The target was the major tail protein from Actinomycetes.

Target sequence: MPRSLADGRTKFTLLTTKPANPASPTATELNAGIDASCAVLASDFAFGAAASDKLNEGALCEDSNANTSTRSNWQANFTLFRYYDSSGESAPDEGDDAFQAVKVKGTTLWAYARRSPKRSTEDWADGDEIFLGAEISTDNLLPPSDMGGWIKWRQEADVQAGYPFIEVAAA

Starting minibinder sequence: SEEIYRALQQPDVSEEALTQLIMRELREALPRASEERIERYAREAAAAFLAFIRQGLAGRLTRDVVRRLVRRAARKIRRD

Predicted complex (target, then binder):
């Protein structure tokens, strides 16, 4: 039975410019974005569905309440490593650009994630599966749950729009 | 990256001209990389810039985007 290992198979890209169609971005747009795949701690990456709000009301004639999902909730919570040069300054060319993109509260970004047999180092291509695209608004960075190890900061962003299970558009 | 950005503001910039500008920047950043790898990834980056223009997205080629695409090429060379 064909299965794929998940190790090294998640690609995470941040766009600082709104794609022409956020529900159907092109490979050109995505490949020009900030490739955050190697800057994000895998163990606490939470980019996907969260619990939906519920409506729990019943009519007088009913034996029990009915639950109805009223809206979908998405989460975009991720921990970013910092990258510094030999002088102790930010090194965006080595991966710190992902941190820099999210460090100021209220920044609007467009985040896209791929999980497939492709390695995270493979560029986006037409027809690639995006398991979630999201317009997010950043919040204040939080300290990591693990203060040891590499210097890192947590972003728990507000998702303004979610686009589950879409594909990279042909140009 | 500033020279490449300015070249992209010209309405008739050629792929070869972009490739040569990108190659110059990549040679400076990666002095030990072979000329063959420099050229391969510079041409790939030039094609990506021109794809933006062909798709009507030239206004999206900010200085930050240009720098990021050149740095992506450099990372591919180091990985290769």
């Amino acid at each position: 039975m064909p299965r794929s290992l998940a190790d090294g198979r998640t690609k995470f890209t941040l766009l600082t410019t709104k794609p022409a169609n956020p529900a159907s971005p092109t490979a050109t747009e995505l490949n020009a974005g900030i490739d955050a795949s190697c800057a994000v701690l895998a163990s606490d990456f939470a980019f996907g569905a969260a619990a939906s709000d519920k409506l729990n009301e019943g009519a007088l004639c009913e034996d029990s309440n009915a639950n109805t999902s009223t809206r979908s909730n998405w989460q975009a919570n991720f921990t970013l490593f910092r990258y510094y040069d030999s002088s102790g300054e930010s090194a965006p060319d080595e991966g710190d650009d992902a941190f820099q993109a999210v460090k100021v509260k209220g920044t609007t970004l467009w985040a896209y994630a791929r999980r497939s047999p492709k390695r995270s180092t493979e560029d986006w291509a037409d027809g690639d599966e995006i398991f979630l695209g999201a317009e997010i608004s950043t919040d204040n960075l939080l300290p990591p749950s693990d203060m040891g190890g590499w210097i890192k900061w947590r972003q728990e962003a507000d998702v303004q729009a979610g686009y589950p299970f879409i594909e990279v558009a042909a140009a | 990256s500033e020279e490449i950005y300015r070249a992209l503001q010209q309405p008739d910039v050629s792929e070869e001209a972009l490739t040569q500008l990108i190659m110059r920047e990549l040679r400076e950043a990666l002095p030990r990389a072979s000329e063959e790898r420099i050229e391969r990834y510079a041409r790939e980056a030039a094609a990506a810039f021109l794809a933006f223009i062909r798709q009507g997205l030239a206004g999206r080629l900010t200085r930050d985007v240009v720098r990021r695409l050149v740095r992506r090429a450099a990372r591919k060379i180091r990985r290769d």

Every structure and binding outcome here came from prediction, not measurement.

The first variant put glutamine in place of Arg60, in a binder loop. The arginine had rested against the target's Thr17, hydrogen-bonded to its Lys18 backbone and formed a salt bridge with its Glu29. The variant showed greatly improved predicted binding. Gln60 lay against target Thr17 and Glu29 and hydrogen-bonded to the latter, while binder Ala51 gained contact with target Thr28. A shorter, neutral amide may have let the loop settle more comfortably. This became the working design.

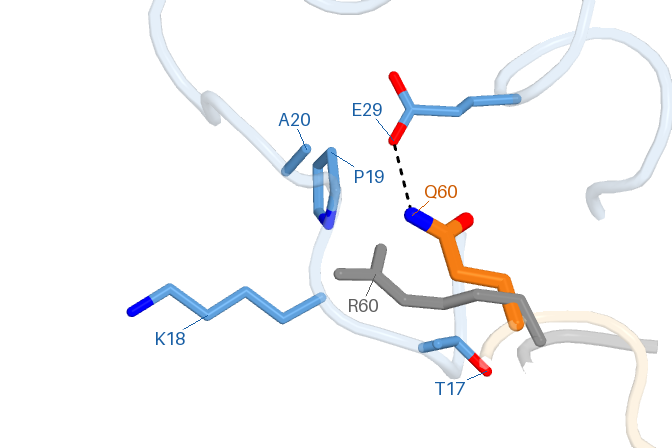
Glutamine (orange) in place of binder Arg60 (gray), with target Thr17, Lys18, Pro19, Ala20 and Glu29 in blue. The close-ups each come from a single predicted structure, whose polar contacts are dashed; some don't hold up in repeat predictions, and the text doesn't count them.

Next came leucine in place of Arg71, a residue of binder helix 4 that made a salt bridge with target Asp93. The computed verdict was an equivalent binder. Leucine still touched Asp93, and binder Arg67 picked up a salt bridge to it, perhaps making up for the one lost. The working design kept Arg71.

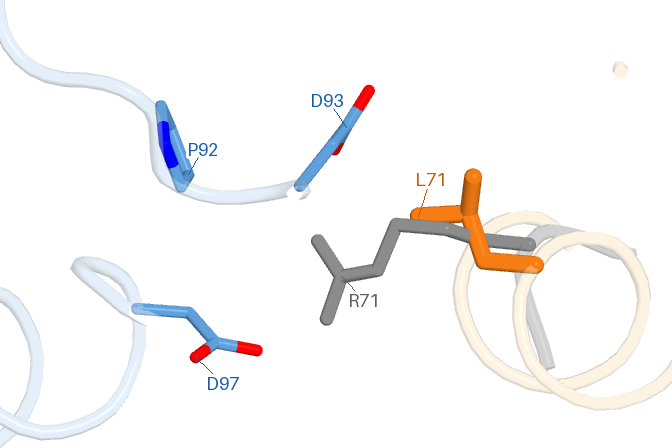
Leucine in place of binder Arg71, with target Pro92, Asp93 and Asp97.

On the same helix, binder Leu69 sat against target Ala32. With glutamine in its place, predicted affinity slipped. Gln69 still reached Ala32, but a polar amide was probably a poorer partner than leucine for alanine's methyl group. Leucine stayed.

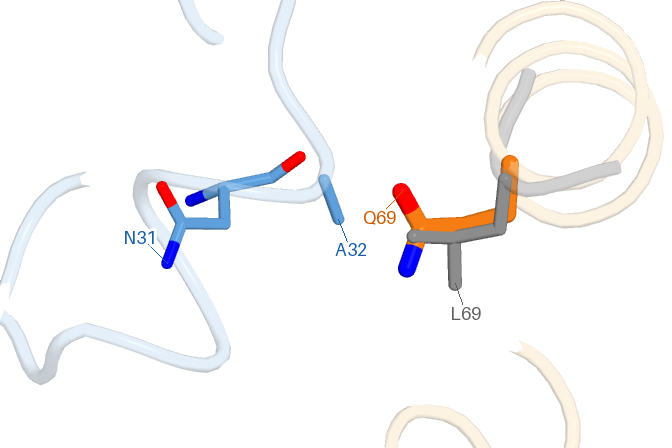
Glutamine in place of binder Leu69, with target Asn31 and Ala32.

Alanine was then tried in place of Gln55, on binder helix 3. The glutamine had hydrogen-bonded to target Thr26 and Thr28 and touched target Ala171. This variant was expected to bind far less strongly than the working design, and it could not be placed on the target with confidence. Alanine had neither the reach nor the polar group to engage the threonines, which likely explained the loss.

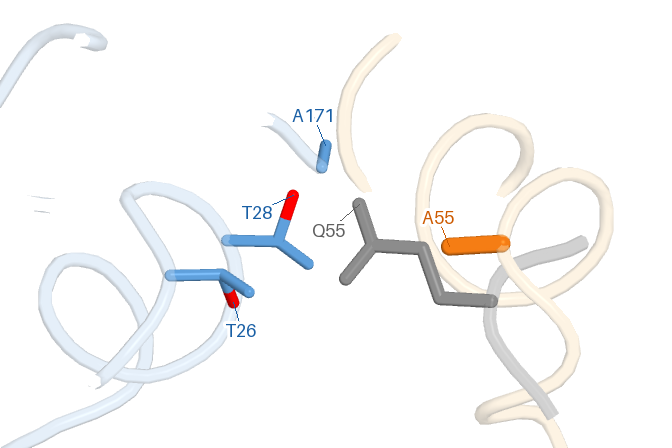
Alanine in place of binder Gln55, with target Thr26, Thr28 and Ala171.

In the binder loop, phenylalanine went in place of Leu57, which leaned on target Glu29. The variant showed reduced binding in the prediction. The ring kept that contact and also reached target Ala20 and Thr26, so the contacts alone did not explain the decline. Touching more of the target was no guarantee of a better design.

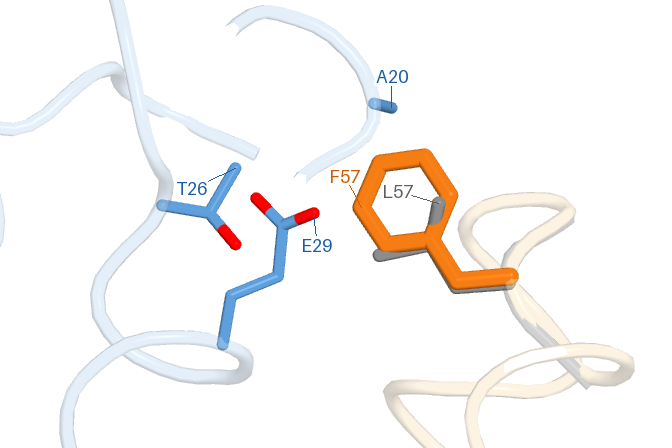
Phenylalanine in place of binder Leu57, with target Ala20, Thr26 and Glu29.

Another variant carried leucine in place of Phe52, whose ring extended from binder helix 3 across target Thr28, Glu29 and Ala32. The modelled result was a severely impaired binder. Leu52 met Thr28 and Glu29 but not Ala32, and binder Gln55 no longer nestled against Thr28. The smaller side chain apparently could not span this helical patch of the target.

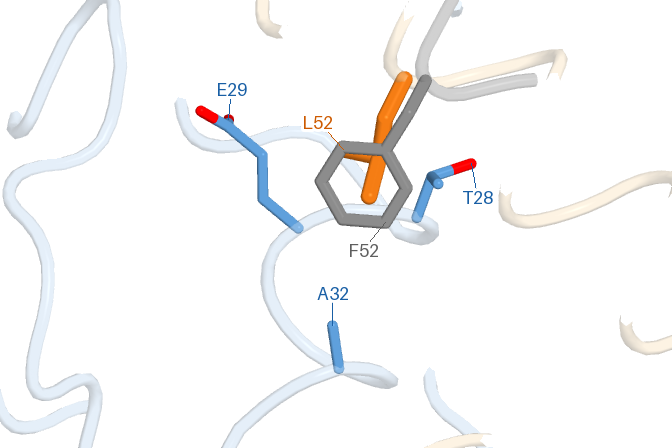
Leucine in place of binder Phe52, with target Thr28, Glu29 and Ala32.

When arginine was put in place of binder Leu69, the neighbour of target Ala32, predicted affinity fell steeply. No reliable bound arrangement emerged. Taken with the glutamine variant, this suggested a site that preferred a nonpolar side chain and tolerated a long, charged one especially poorly.

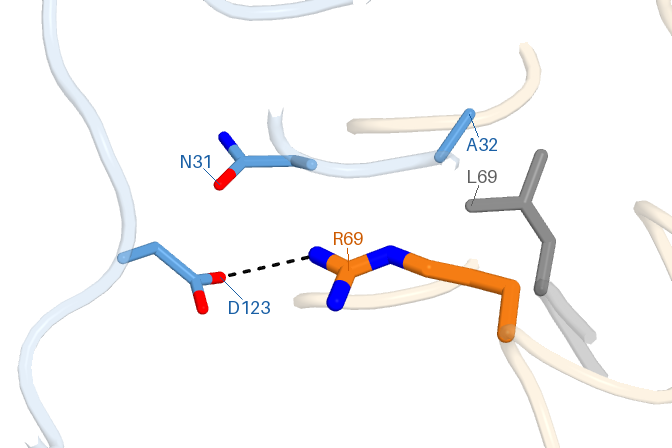
Arginine in place of binder Leu69, with target Asn31, Ala32 and Asp123.

Methionine followed in place of binder Gln60, which touched target Thr17 and hydrogen-bonded to target Glu29. The variant was predicted to bind much less strongly, and its position on the target was uncertain. Methionine was roughly similar in size but had no side-chain hydrogen-bond donor. Arginine and glutamine had both offered Glu29 a polar partner, so simply shedding the positive charge was unlikely to explain glutamine's earlier gain.

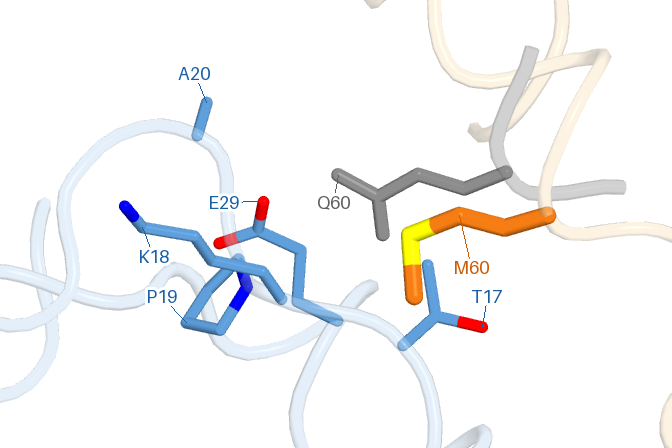
Methionine in place of binder Gln60, with target Thr17, Lys18, Pro19, Ala20 and Glu29.

Serine in place of binder Leu57 again altered the loop residue lying against target Glu29. This variant showed weaker computed binding. Ser57 only grazed target Ala20 and Glu29, and binder Gln55 lost its hydrogen bonds to target Thr26 and Thr28. Since both a larger and a smaller residue had fared worse, leucine's shape may have helped hold the loop and its neighbours in position.

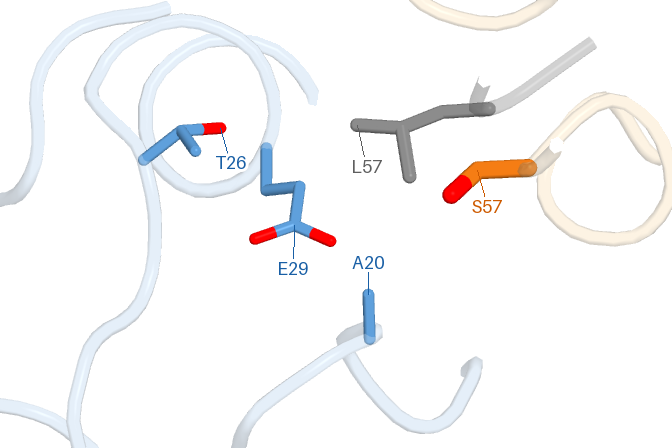
Serine in place of binder Leu57, with target Ala20, Thr26 and Glu29.

The next substitution was glutamate in place of binder Gln55, the residue that bonded to target Thr26 and Thr28 and met target Ala171. The predicted verdict was a comparable binder. Glu55 kept the hydrogen bonds and still lay against Thr28 and Ala171. Set beside the alanine result, this implied that length and the ability to accept hydrogen bonds mattered more than charge. The working design retained glutamine.

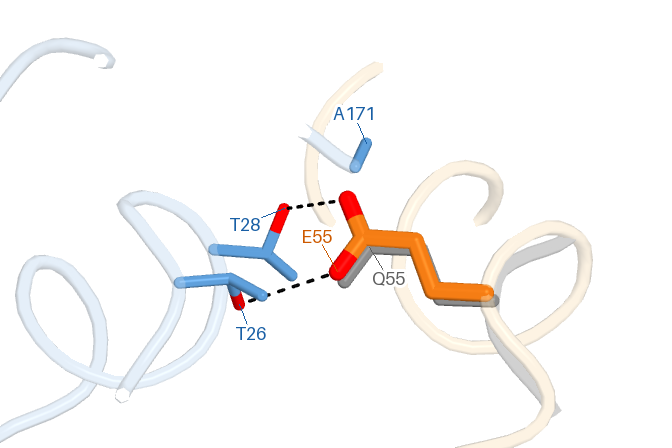
Glutamate in place of binder Gln55, with target Thr26, Thr28 and Ala171.

With lysine in place of binder Arg71, the salt-bridge partner of target Asp93, modelled affinity was preserved. Lys71 maintained both the close contact and the charge pairing. As leucine had also been accepted, this position seemed permissive. The substitution was not carried forward.

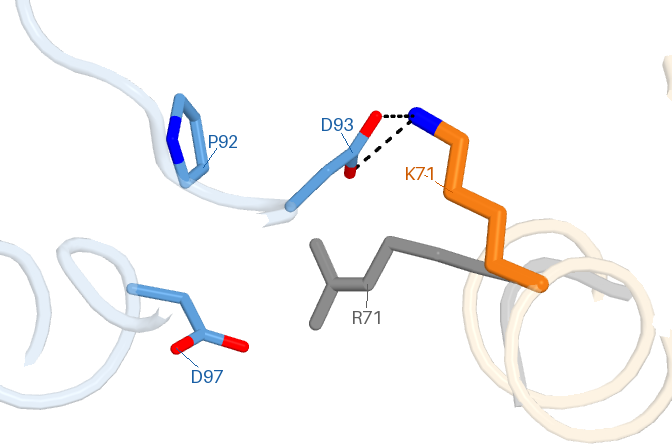
Lysine in place of binder Arg71, with target Pro92, Asp93 and Asp97.

One step along helix 4, tyrosine was tried in place of binder Arg72. The arginine had lain against target Asn31, hydrogen-bonded to its backbone and formed a salt bridge with target Asp123. The variant was expected to bind far more weakly, and no trustworthy model of the complex resulted. A rigid, uncharged ring could not reproduce the salt bridge and may also have crowded the site.

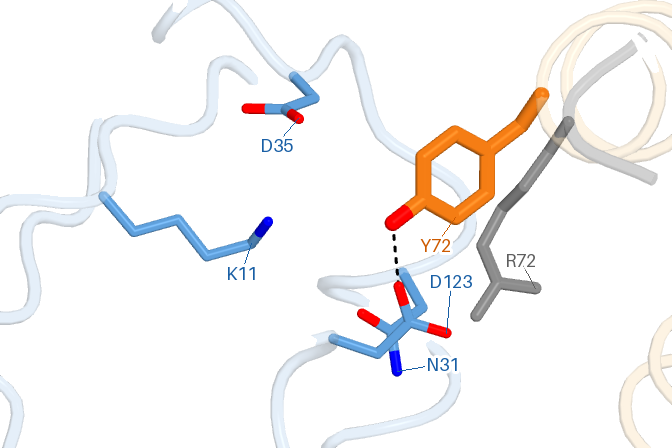
Tyrosine in place of binder Arg72, with target Lys11, Asn31, Asp35 and Asp123.

Arginine then went in place of binder Phe52, the ring covering target Thr28, Glu29 and Ala32. The variant showed sharply reduced predicted binding, with no dependable placement on the target. Although Glu29 offered an opposite charge nearby, a flexible, charged chain was probably a poor substitute for a flat, nonpolar surface.

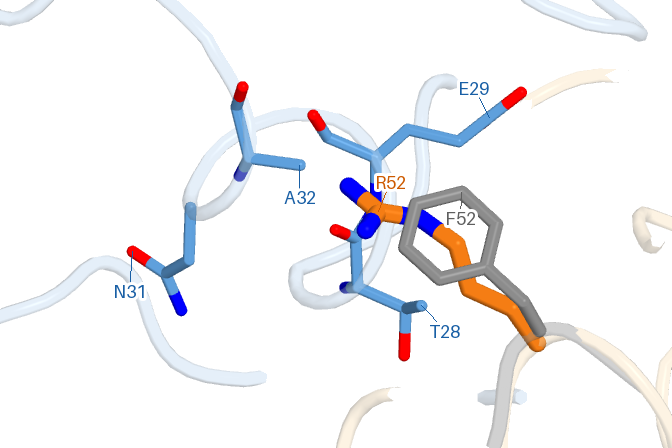
Arginine in place of binder Phe52, laid onto the working design's pose, with target Thr28, Glu29, Asn31 and Ala32.

Serine was also tested in place of binder Arg72, which linked target Asn31 and Asp123. The computed verdict was an impaired binder. Ser72 made no consistent contact with the target. The decline was milder than with tyrosine, suggesting that losing arginine's interactions carried one cost and fitting in a bulky ring added another.

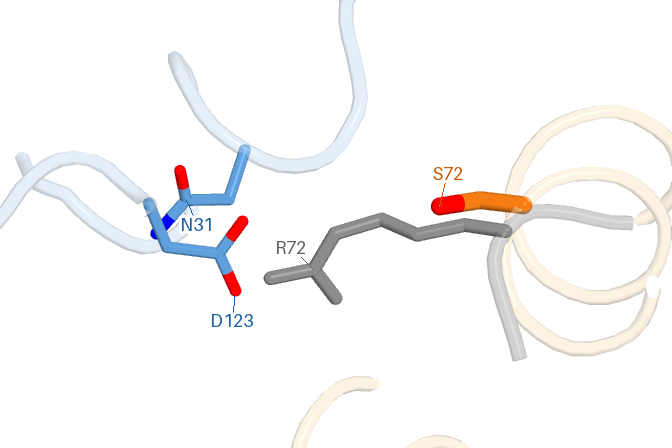
Serine in place of binder Arg72, with target Asn31 and Asp123.

Tyrosine in place of binder Phe52 added a hydroxyl to the ring that faced target Thr28, Glu29 and Ala32. Predicted affinity dropped a long way, and the bound arrangement was left in doubt. The hydroxyl may have lacked room or a bonding partner. Together with leucine and arginine, it pointed to a site closely matched to phenylalanine.

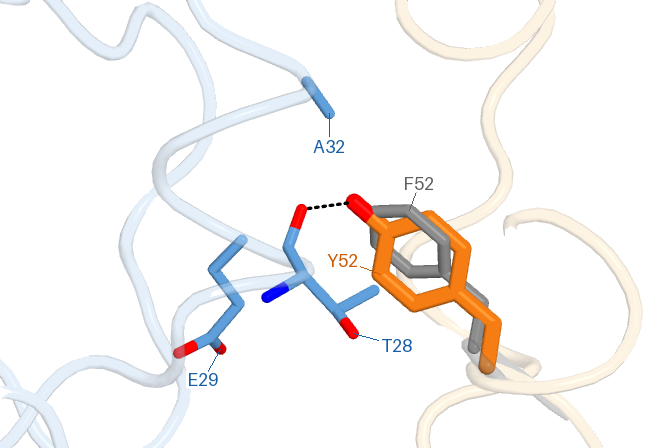
Tyrosine in place of binder Phe52, with target Thr28, Glu29 and Ala32.

On helix 4, asparagine was put in place of binder Arg68, which hydrogen-bonded to the backbone of target Ala32 and touched target Gly33 and Ile34. The variant was predicted to bind more strongly. Asn68 kept the backbone bond and the Gly33 contact but let go of Ile34. Binder Arg71 now reached target Pro92 and Asp97, and binder Arg75 bonded to the Pro92 backbone. In exchange, binder Ala51 left target Thr28, and the hydrogen bonds from binder Gln55 to target Thr26 and from binder Arg72 to target Asn31 disappeared. The shorter side chain may have let helix 4 settle toward the target's acidic patch. This became the working design.

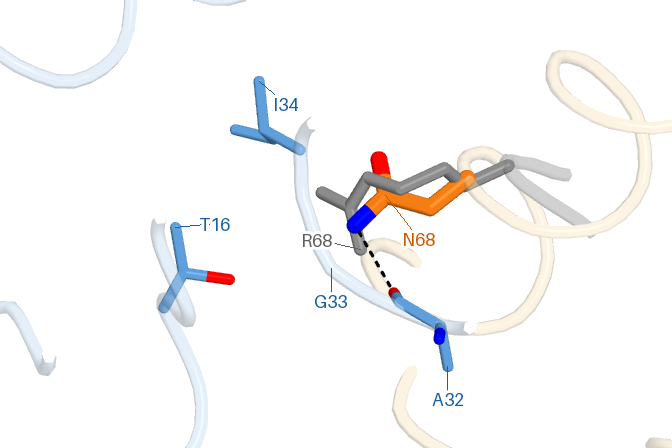
Asparagine in place of binder Arg68, with target Thr16, Ala32, Gly33 and Ile34.

The best design overall combined glutamine in place of Arg60 with asparagine in place of Arg68. It was predicted to bind far better than the starting minibinder, through a confidently modelled interface.

Final sequence: SEEIYRALQQPDVSEEALTQLIMRELREALPRASEERIERYAREAAAAFLAFIRQGLAGQLTRDVVRNLVRRAARKIRRD

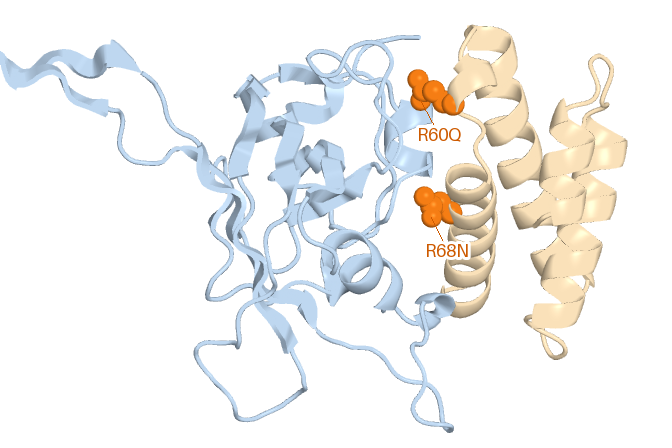
The whole final complex, with the target in pale blue, the binder in pale orange, and binder Gln60 and Asn68 as orange spheres.

The predictions favored a binder that closely fitted the target's helical patch at Thr28, Glu29 and Ala32. On the binder, that meant phenylalanine at 52 and leucines at 57 and 69 for nonpolar contact, with glutamine or glutamate at 55 to hydrogen-bond to target Thr28. Neutral amides were preferred to arginine at binder positions 60 and 68, where they bonded to target Glu29 and the Ala32 backbone, respectively. Along binder helix 4, basic residues paired with target Asp93, Glu94, Asp97 and Asp123, and arginine was favored at 72, whereas 71 also accepted lysine or leucine.

In the binder, the predictions argued against shrinking the ring at 52 or making it polar, placing polar or charged side chains at 69, and using an aromatic or a small polar residue at 57 or 72. They also disfavored removing the hydrogen-bonding groups at 55 and 60.